# Tuning a nanobody against a Rhodospirillales copper-binding protein

The target, a copper-binding protein from unclassified Rhodospirillales (possibly one domain of it): MAAPSPMSSMGAGHEMRHAGEMQMAHEGHVHAQASGTVNSVDAGAHKVNISHGAIKDLGWPPMTMDFPVAPAVNLKSIKPGSRVNFMLEKGDDGMPVIQSISPTRAGG

The starting nanobody: EVQLVESGGGLVQAGGSLRLSCAASGSISRILETGWYRQAPGKQRVVVASISYGGVKDYSNSVKGRFTISRDNAKNTVYLQMNSLKPEDTAVYYCWLMSFGSDRYWGQGTQVTVSS

Predicted starting complex, target first:
């Protein structure tokens, strides 16, 4: 006699869900090119804080946001104050992740 | 703190329609992105639809043309209109949102069951 496990597996409210596996395959991944100025780099957490202009492909206004960065991306050349171009891909939790980032013409 | 409550699930015959709602309450800054996942028994979670602050919508291929995401910013509510439902659409549907400021939230889910 196996009782099925009822699967109220999460409470309503504020919760960060981990997918349990690497990024799940999504139909129709959203990719977006963007540019902005790096405010800080957290290499240990693989995140950058960027003040960016509008990102039309996502429908985002100009704002400042922390972005996770894909593990393969090298952050060595990215310093606070750097003007950058970057490419985002939405993950399975809806958060865009930087898949590439490079300095533009150095802020002059 | 933000709470998300899904509603509108239920049992419906194939070819029918349901409209899901997800109401956000609590101390919410403006919504940057919101959307829906679904998870069928024994399967992986699949992104269904999303809508951004600027109104950009994205859908999985399996639901394009049948499902429509929309929102009412004054009510902090997102909707999923599901038409031409198929048994394959049977799942628990979860809404999520990301506020300006990068906080992310999930609801408890609402069951949708489509009988043939």

The site had a largely hydrophobic patch, made of target Leu58, Gly59, Trp60, Pro61, Met63 and Met65, and a more polar stretch carrying target Lys90, Asp92 and Asp93, followed by Met95 and Pro96. The nanobody met it with all three CDRs and part of its framework.

Every structure here was predicted, and every change in binding came from a computational assessment of those structures, with nothing measured. Numbering runs sequentially along each chain and follows no antibody scheme. Substitutions were always in the binder, and "the incumbent" means the best design at that point.

## Candidate 1

The first candidate had methionine in place of Tyr53, histidine in place of Ser102 and phenylalanine in place of Arg104. Tyr53, in CDR2, had rested on target Pro61. In CDR3, Ser102 had grazed target Met65 and Asp66, and Arg104 had lain against Met95.

The model flagged the trio as probably far looser than the starting design. It found no reliable pose, so the loss could not be traced to any one contact.

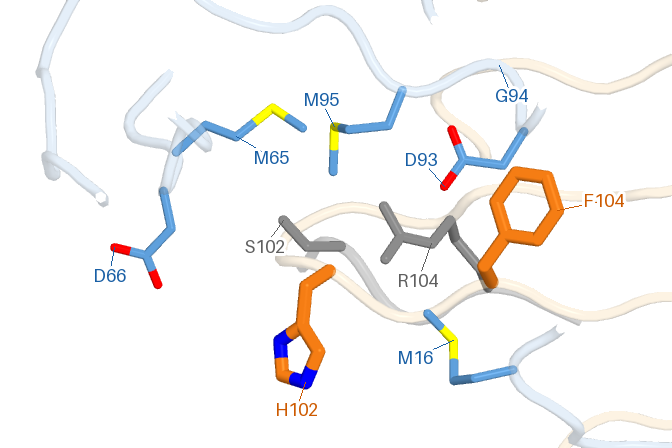
Histidine in place of Ser102 and phenylalanine in place of Arg104 near target Met65, Asp66 and Met95, with old side chains gray, new ones orange and target residues blue. These views use one predicted model apiece and draw its polar contacts as dashes; the text goes by what most predictions agree on, which may be fewer bonds.

## Candidate 2

Next came leucine in place of Met98, a CDR3 residue that had sat against target Trp60 and Met65.

When it was introduced, predicted binding improved greatly, and this became the incumbent. Leu98 kept both contacts and added target Pro96. The pose shifted: binder Asp58 gained a salt bridge to target Lys90, while binder Trp96 met target Met95 and hydrogen-bonded to the Asp93 backbone, a bond that binder Tyr37 lost. Leucine is shorter and less flexible than methionine, and may have seated better on this hydrophobic surface.

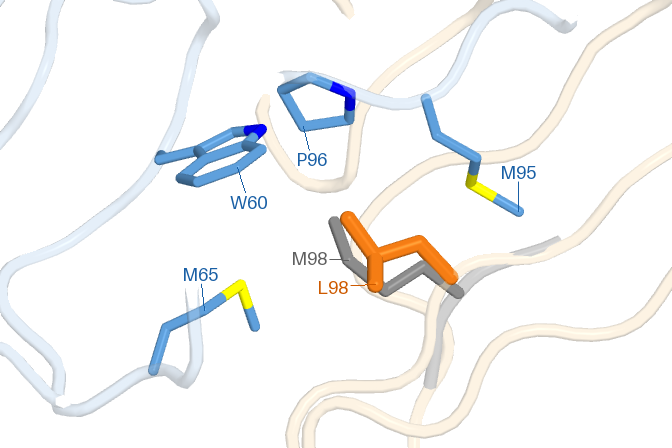
Leucine in place of Met98, with target Trp60, Met65, Met95 and Pro96.

## Candidate 3

This one put tryptophan in place of Asp58, isoleucine in place of Arg104 and tryptophan in place of Tyr105. Asp58, in CDR2, had touched target Val30 and paired with Lys90. Arg104 had contacted target Pro68 and Met95, and Tyr105 had only brushed Met95.

Given these substitutions, the model expected greatly diminished binding. Trp58 lay on target Gly28, Ile104 met target Asp93 and Met95, and Trp105 found no steady partner. The salt bridge vanished, along with hydrogen bonds elsewhere to target Lys90 and Asp93, and the new nonpolar contacts probably could not compensate.

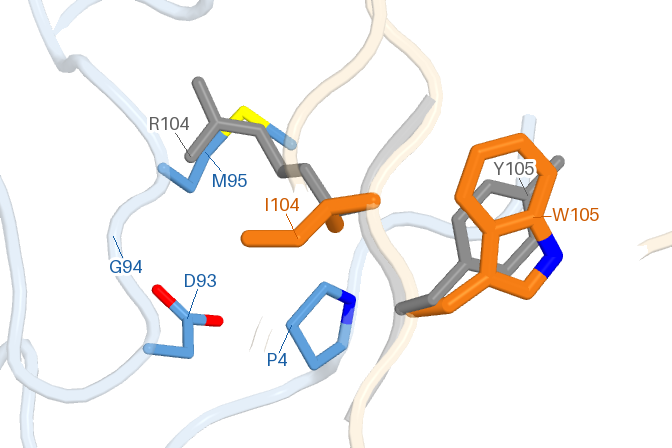
Isoleucine in place of Arg104 and tryptophan in place of Tyr105, with target Asp93, Gly94 and Met95.

## Candidate 4

The substitutions were methionine in place of Glu33, aspartate in place of Ser99 and tyrosine in place of Arg104. Glu33, in CDR1, had hydrogen-bonded to target Trp60 and formed a salt bridge with Lys90. Ser99 had skimmed target Met65, and Arg104 had leaned on Pro68 and Met95.

Judged against the incumbent, the predicted hold was firmer, and all three were carried forward. Met33 nestled against target Lys90 and Pro96, while Asp99 remained marginal. Tyr104 covered target Asp93 and Met95 and hydrogen-bonded to the Asp93 backbone, which binder Trp96 released as the pose moved. A ring with a hydroxyl plausibly suited that mixed surface, though its contribution was not isolated.

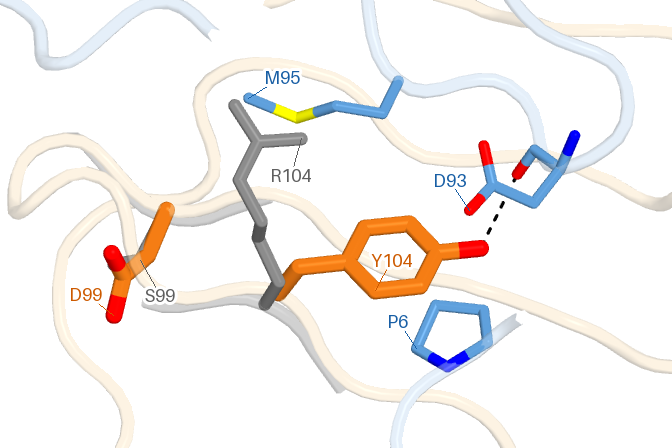
Tyrosine in place of Arg104 and aspartate in place of Ser99, with target Pro6, Asp93 and Met95.

## Candidate 5

Here glutamate stood in place of Asp58, threonine in place of Asp99 and phenylalanine in place of Tyr104. Asp58 had bonded to target Lys90 and the Val30 backbone, Asp99 had grazed target Met65, and Tyr104 had engaged target Asp93 and Met95.

The set was flagged as probably much looser than the incumbent, and no trustworthy pose emerged. Losing the tyrosine hydroxyl or lengthening the acid could each have disturbed a polar contact.

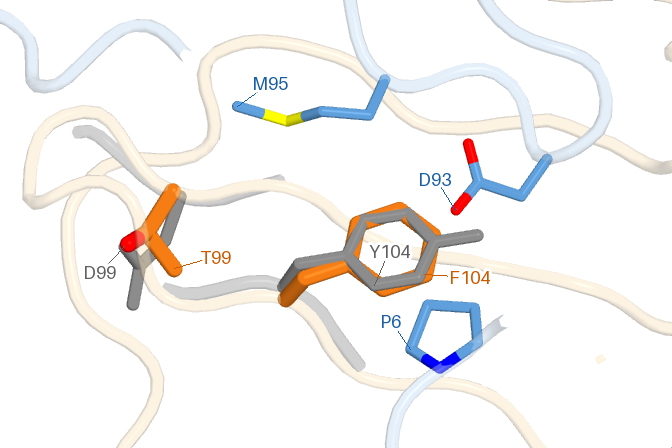
Phenylalanine in place of Tyr104 and threonine in place of Asp99, with target Pro6, Asp93 and Met95.

## Candidate 6

This candidate carried tryptophan in place of Val56, isoleucine in place of Asp99 and tyrosine in place of Phe100. Val56, in CDR2, had sat on target Leu58 and Gly59. In CDR3, Asp99 had hardly reached target Met65, while Phe100 had covered Pro61 and Met63.

With these introduced, predicted binding declined sharply. The binder could not be placed with confidence, so crowding by the tryptophan was only a guess at the cause.

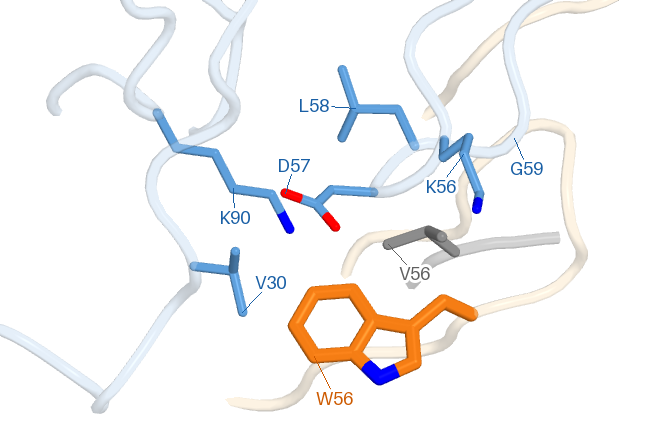
Tryptophan in place of Val56, with target Val30, Leu58, Gly59 and Lys90.

## Candidate 7

The next had glutamate in place of Leu32, phenylalanine in place of Tyr53 and leucine in place of Ser102. Leu32, in CDR1, had fitted against target Trp60, Met63 and Met65. Tyr53 had touched target Pro61, and Ser102 had hydrogen-bonded to the target's Asp66 backbone.

The model expected severely diminished binding and offered no dependable pose. Burying a charge in the hydrophobic patch was one likely cost, and removing the serine hydroxyl another.

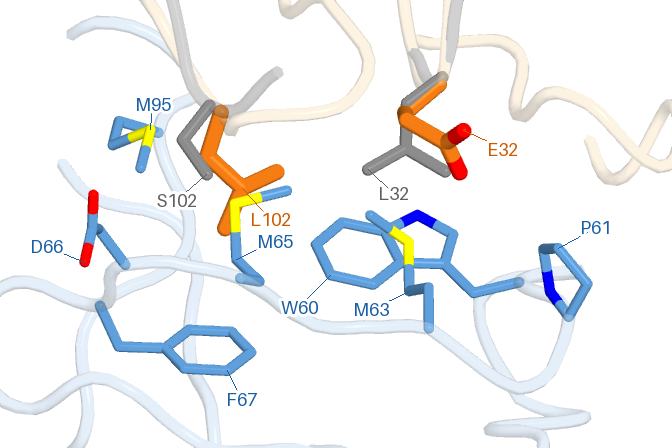
Leucine in place of Ser102 and glutamate in place of Leu32, with target Trp60, Met63, Met65 and Asp66.

## Candidate 8

The only substitution was threonine in place of Asp103, a CDR3 residue without a steady target contact.

Against the incumbent, the modelled hold was neither appreciably firmer nor looser, and the change was not kept. Thr103 also lacked a partner, which probably explained the indifference, although a shift in pose cost contacts elsewhere with target Val30 and Pro6.

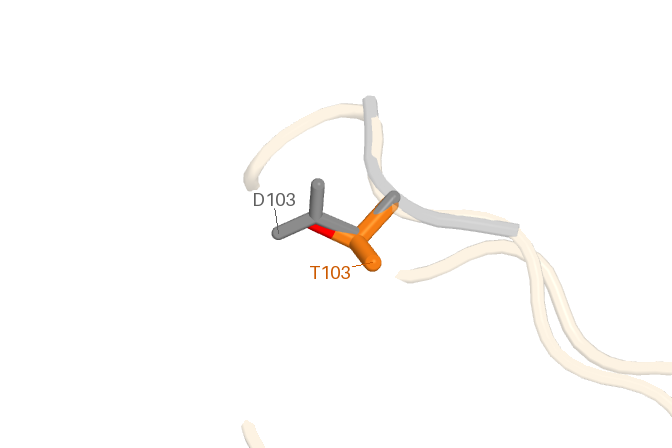
Threonine in place of Asp103, with no target residue near enough to draw.

## Candidate 9

This set placed valine in place of Met33, arginine in place of Ser52 and serine in place of Trp96. Met33 had touched target Lys90 and Pro96, CDR2's Ser52 had hydrogen-bonded to the target's Leu58 backbone, and CDR3's Trp96 had lain over target Asp93 and Gly94.

It was flagged as probably far looser than the incumbent, with no convincing pose. The smaller side chains may have left gaps, and arginine may not have fitted where serine had.

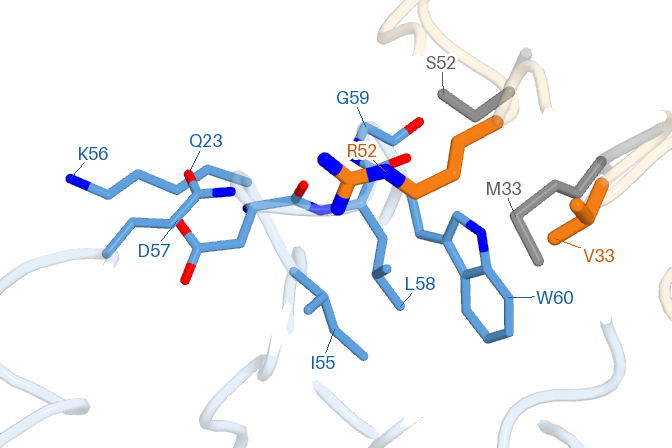
Arginine in place of Ser52 and valine in place of Met33, with target Leu58, Gly59 and Trp60.

## Candidate 10

Phenylalanine went in place of Leu32, isoleucine in place of Val56 and phenylalanine in place of Ser102. The old residues had contacted, respectively, target Trp60, Met63 and Met65; Leu58 and Gly59; and Asp66.

Once these entered the incumbent, computed binding fell steeply. No pose was reliable, but every substitution added bulk at an existing contact, so overpacking seemed plausible.

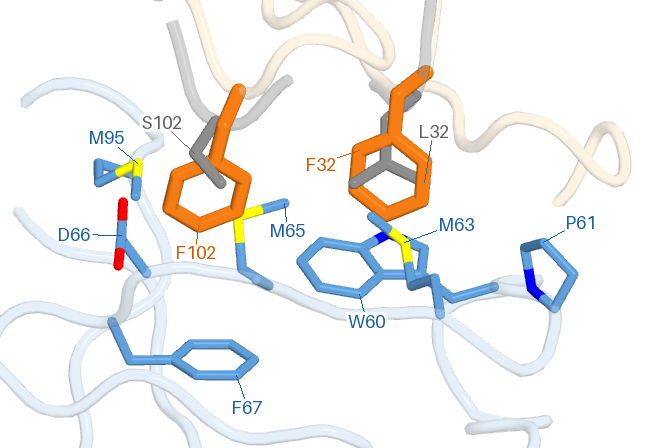
Phenylalanine in place of both Ser102 and Leu32, with target Trp60, Met63, Met65 and Asp66.

## Candidate 11

This one had phenylalanine in place of Tyr59, leucine in place of Phe100 and histidine in place of Tyr104. Tyr59, in CDR2, had made no lasting contact. Phe100 had rested on target Pro61 and Met63, and Tyr104 on target Asp93 and Met95.

Given the three, the model expected much weaker binding and could not settle on a pose. The CDR3 substitutions were the likelier causes, since both shrank side chains that had met the target.

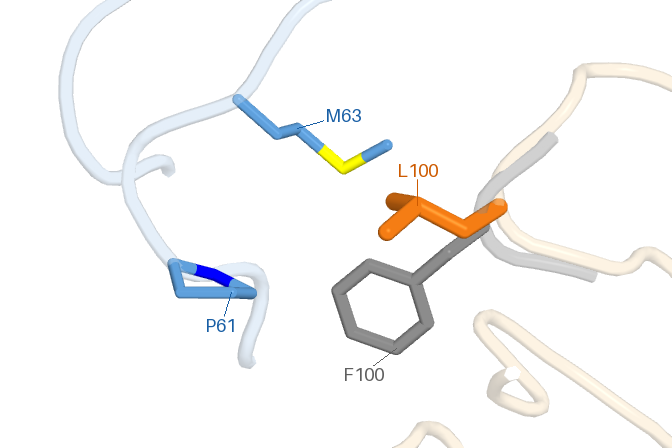
Leucine in place of Phe100, with target Pro61 and Met63.

## Candidate 12

Isoleucine in place of Leu32 was tried alone, at the contact with target Trp60, Met63 and Met65.

Judged against the incumbent, its predicted hold was far looser, and its placement was uncertain. The two residues are isomers, so the result suggested that shape mattered here, with isoleucine's branch next to the backbone perhaps fitting poorly.

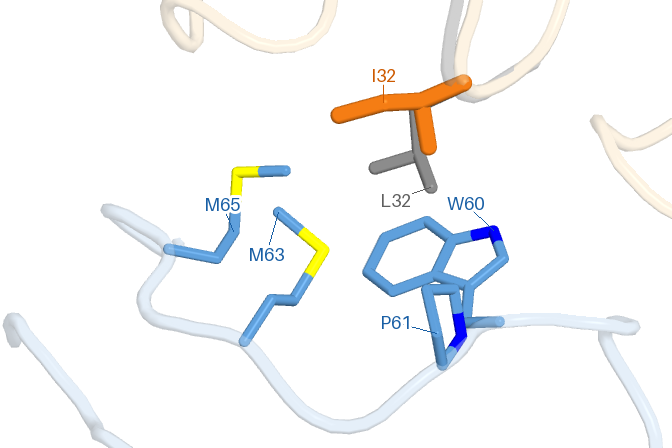
Isoleucine in place of Leu32, with target Trp60, Pro61, Met63 and Met65.

## Candidate 13

This candidate combined aspartate in place of Ser50 and aspartate in place of Gly55, both in CDR2, with threonine in place of Asp103. Ser50 had just brushed target Lys90, and the others had no regular partners.

The model flagged it as probably tighter than the incumbent, and all three were kept. Asp50 formed a salt bridge with target Lys90, while Asp55 and Thr103 made no steady contact. In the shifted pose, binder Met33 traded target Lys90 for Trp60, and binder Trp96 regained its bond to the target's Asp93 backbone. The added salt bridge was the likeliest explanation, but Asp50 was never tested alone.

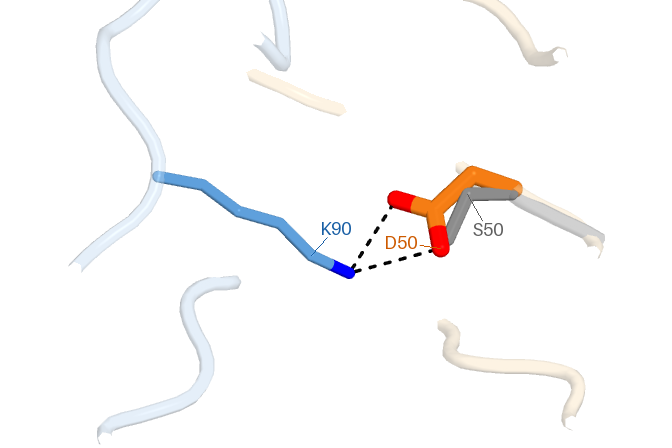
Aspartate in place of Ser50, with target Lys90.

## Candidate 14

Leucine in place of Phe100 returned by itself. The phenyl ring had spanned target Pro61 and Met63.

When it was introduced, predicted binding declined. Leu100 kept target Met63 but lost Pro61, suggesting that the ring's reach, or the favorable stacking of an aromatic face on proline, had been useful.

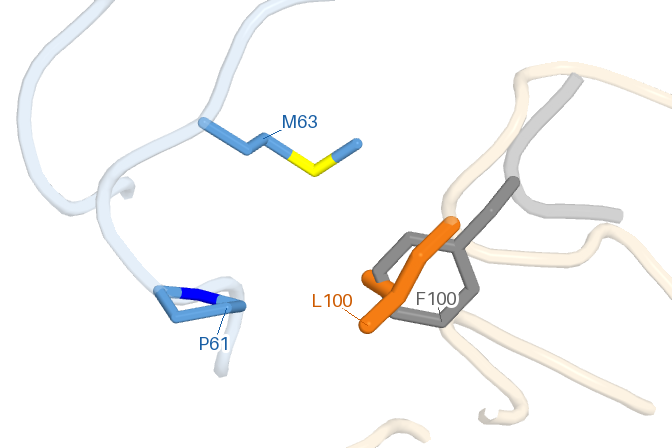
Leucine in place of Phe100, beside target Pro61 and Met63.

## Candidate 15

Next were tyrosine in place of Leu32, proline in place of Gly54 and isoleucine in place of Asp58. Leu32 had touched target Trp60 and Met63, CDR2's Gly54 had shared a backbone hydrogen bond with target Gly59, and Asp58 had paired with target Lys90.

For this combination the model expected greatly diminished binding, and no credible pose resulted. Any of them could have hurt: tyrosine is bulkier, proline lacks a backbone NH, and isoleucine cannot form a salt bridge.

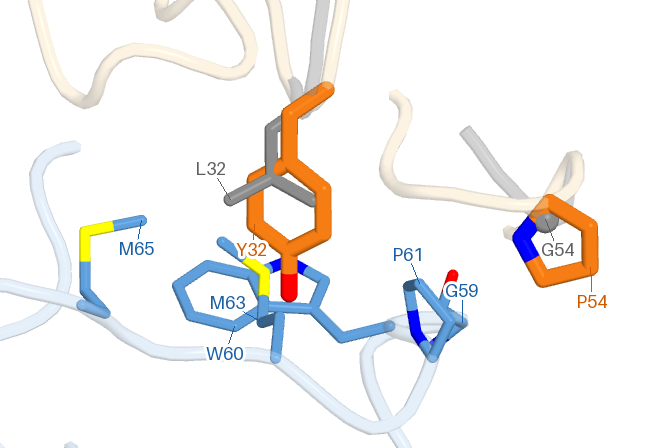
Tyrosine in place of Leu32 and proline in place of Gly54, with target Gly59, Trp60 and Met63.

## Candidate 16

This had isoleucine in place of Leu32, arginine in place of Gly54 and asparagine in place of Tyr104. Their former target partners were, respectively, Trp60 and Met63; the Gly59 backbone; and Asp93 and Met95.

Compared with the incumbent, the computed hold was much looser. Ile32 and Arg54 retained those partners, but Asn104 lost the hydrogen bond and scarcely reached target Asp93 and Met95. The pose also shifted, breaking binder Arg45's salt bridge to target Asp92. Losing the tyrosine probably mattered, although Ile32 alone had already been costly in candidate 12.

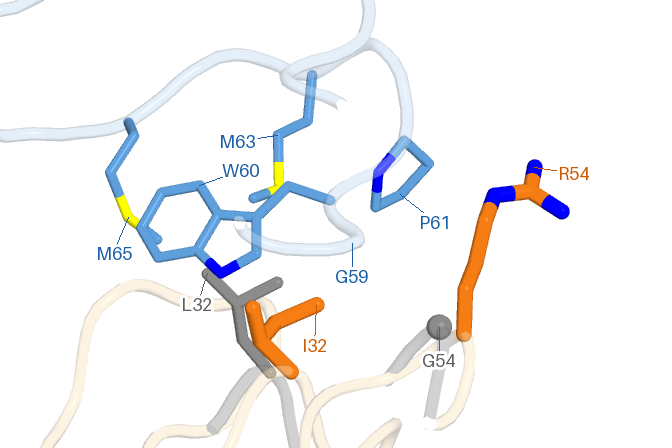
Isoleucine in place of Leu32 and arginine in place of Gly54, with target Gly59, Trp60 and Met63.

## Candidate 17

Here isoleucine stood in place of Met33, phenylalanine in place of Val56 and arginine in place of Ser102. Met33 had contacted target Trp60 and Pro96, Val56 had met target Leu58 and Gly59, and Ser102 had touched target Met65 while bonding to the Asp66 backbone.

The trio was flagged as probably far looser than the incumbent. Excess bulk at 56 or 102 was a possible cause, but there was no dependable pose to check it against.

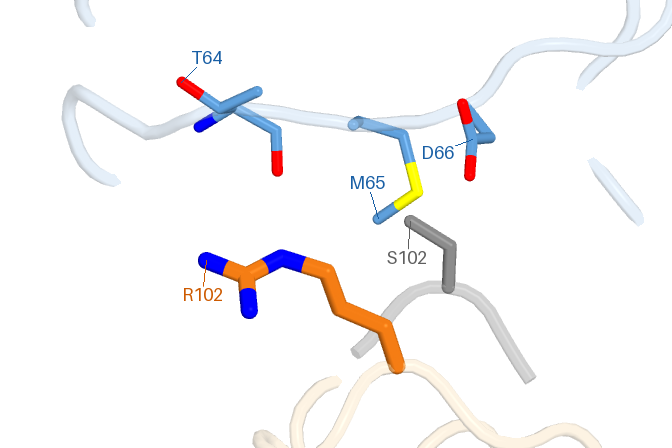
Arginine in place of Ser102, with target Thr64, Met65 and Asp66.

## The resulting design and what the target wanted

The best design overall was candidate 13: EVQLVESGGGLVQAGGSLRLSCAASGSISRILMTGWYRQAPGKQRVVVADISYGDVKDYSNSVKGRFTISRDNAKNTVYLQMNSLKPEDTAVYYCWLLDFGSTYYWGQGTQVTVSS

It differed from the start by Met33, Asp50, Asp55, Leu98, Asp99, Thr103 and Tyr104, and was predicted to bind far better, through a confidently modelled interface.

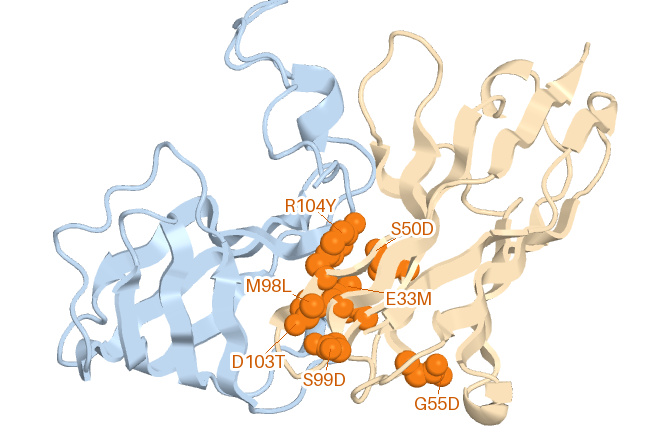
The whole final complex, with the target pale blue, the binder pale orange and side chains that differ from the start as orange spheres.

On the target's hydrophobic patch, the predictions favored closely fitted nonpolar side chains. Single substitutions supported leucine over isoleucine at binder position 32, leucine over methionine at 98, and phenylalanine over leucine at 100. Binder Met33 joined this group against target Trp60 and Pro96.

The polar preferences were less certain, because they came from combined substitutions. The predictions favored aspartates at binder 50 and 58 facing target Lys90, and tyrosine at 104 alongside Trp96, both bonding to the target's Asp93 backbone. They also favored keeping binder Ser52, Gly54, Val56 and Ser102 compact where they met the target's backbone. What they argued against was reshaping Leu32, enlarging those compact residues, giving up Asp58, or removing the aromatic rings at 100 and 104.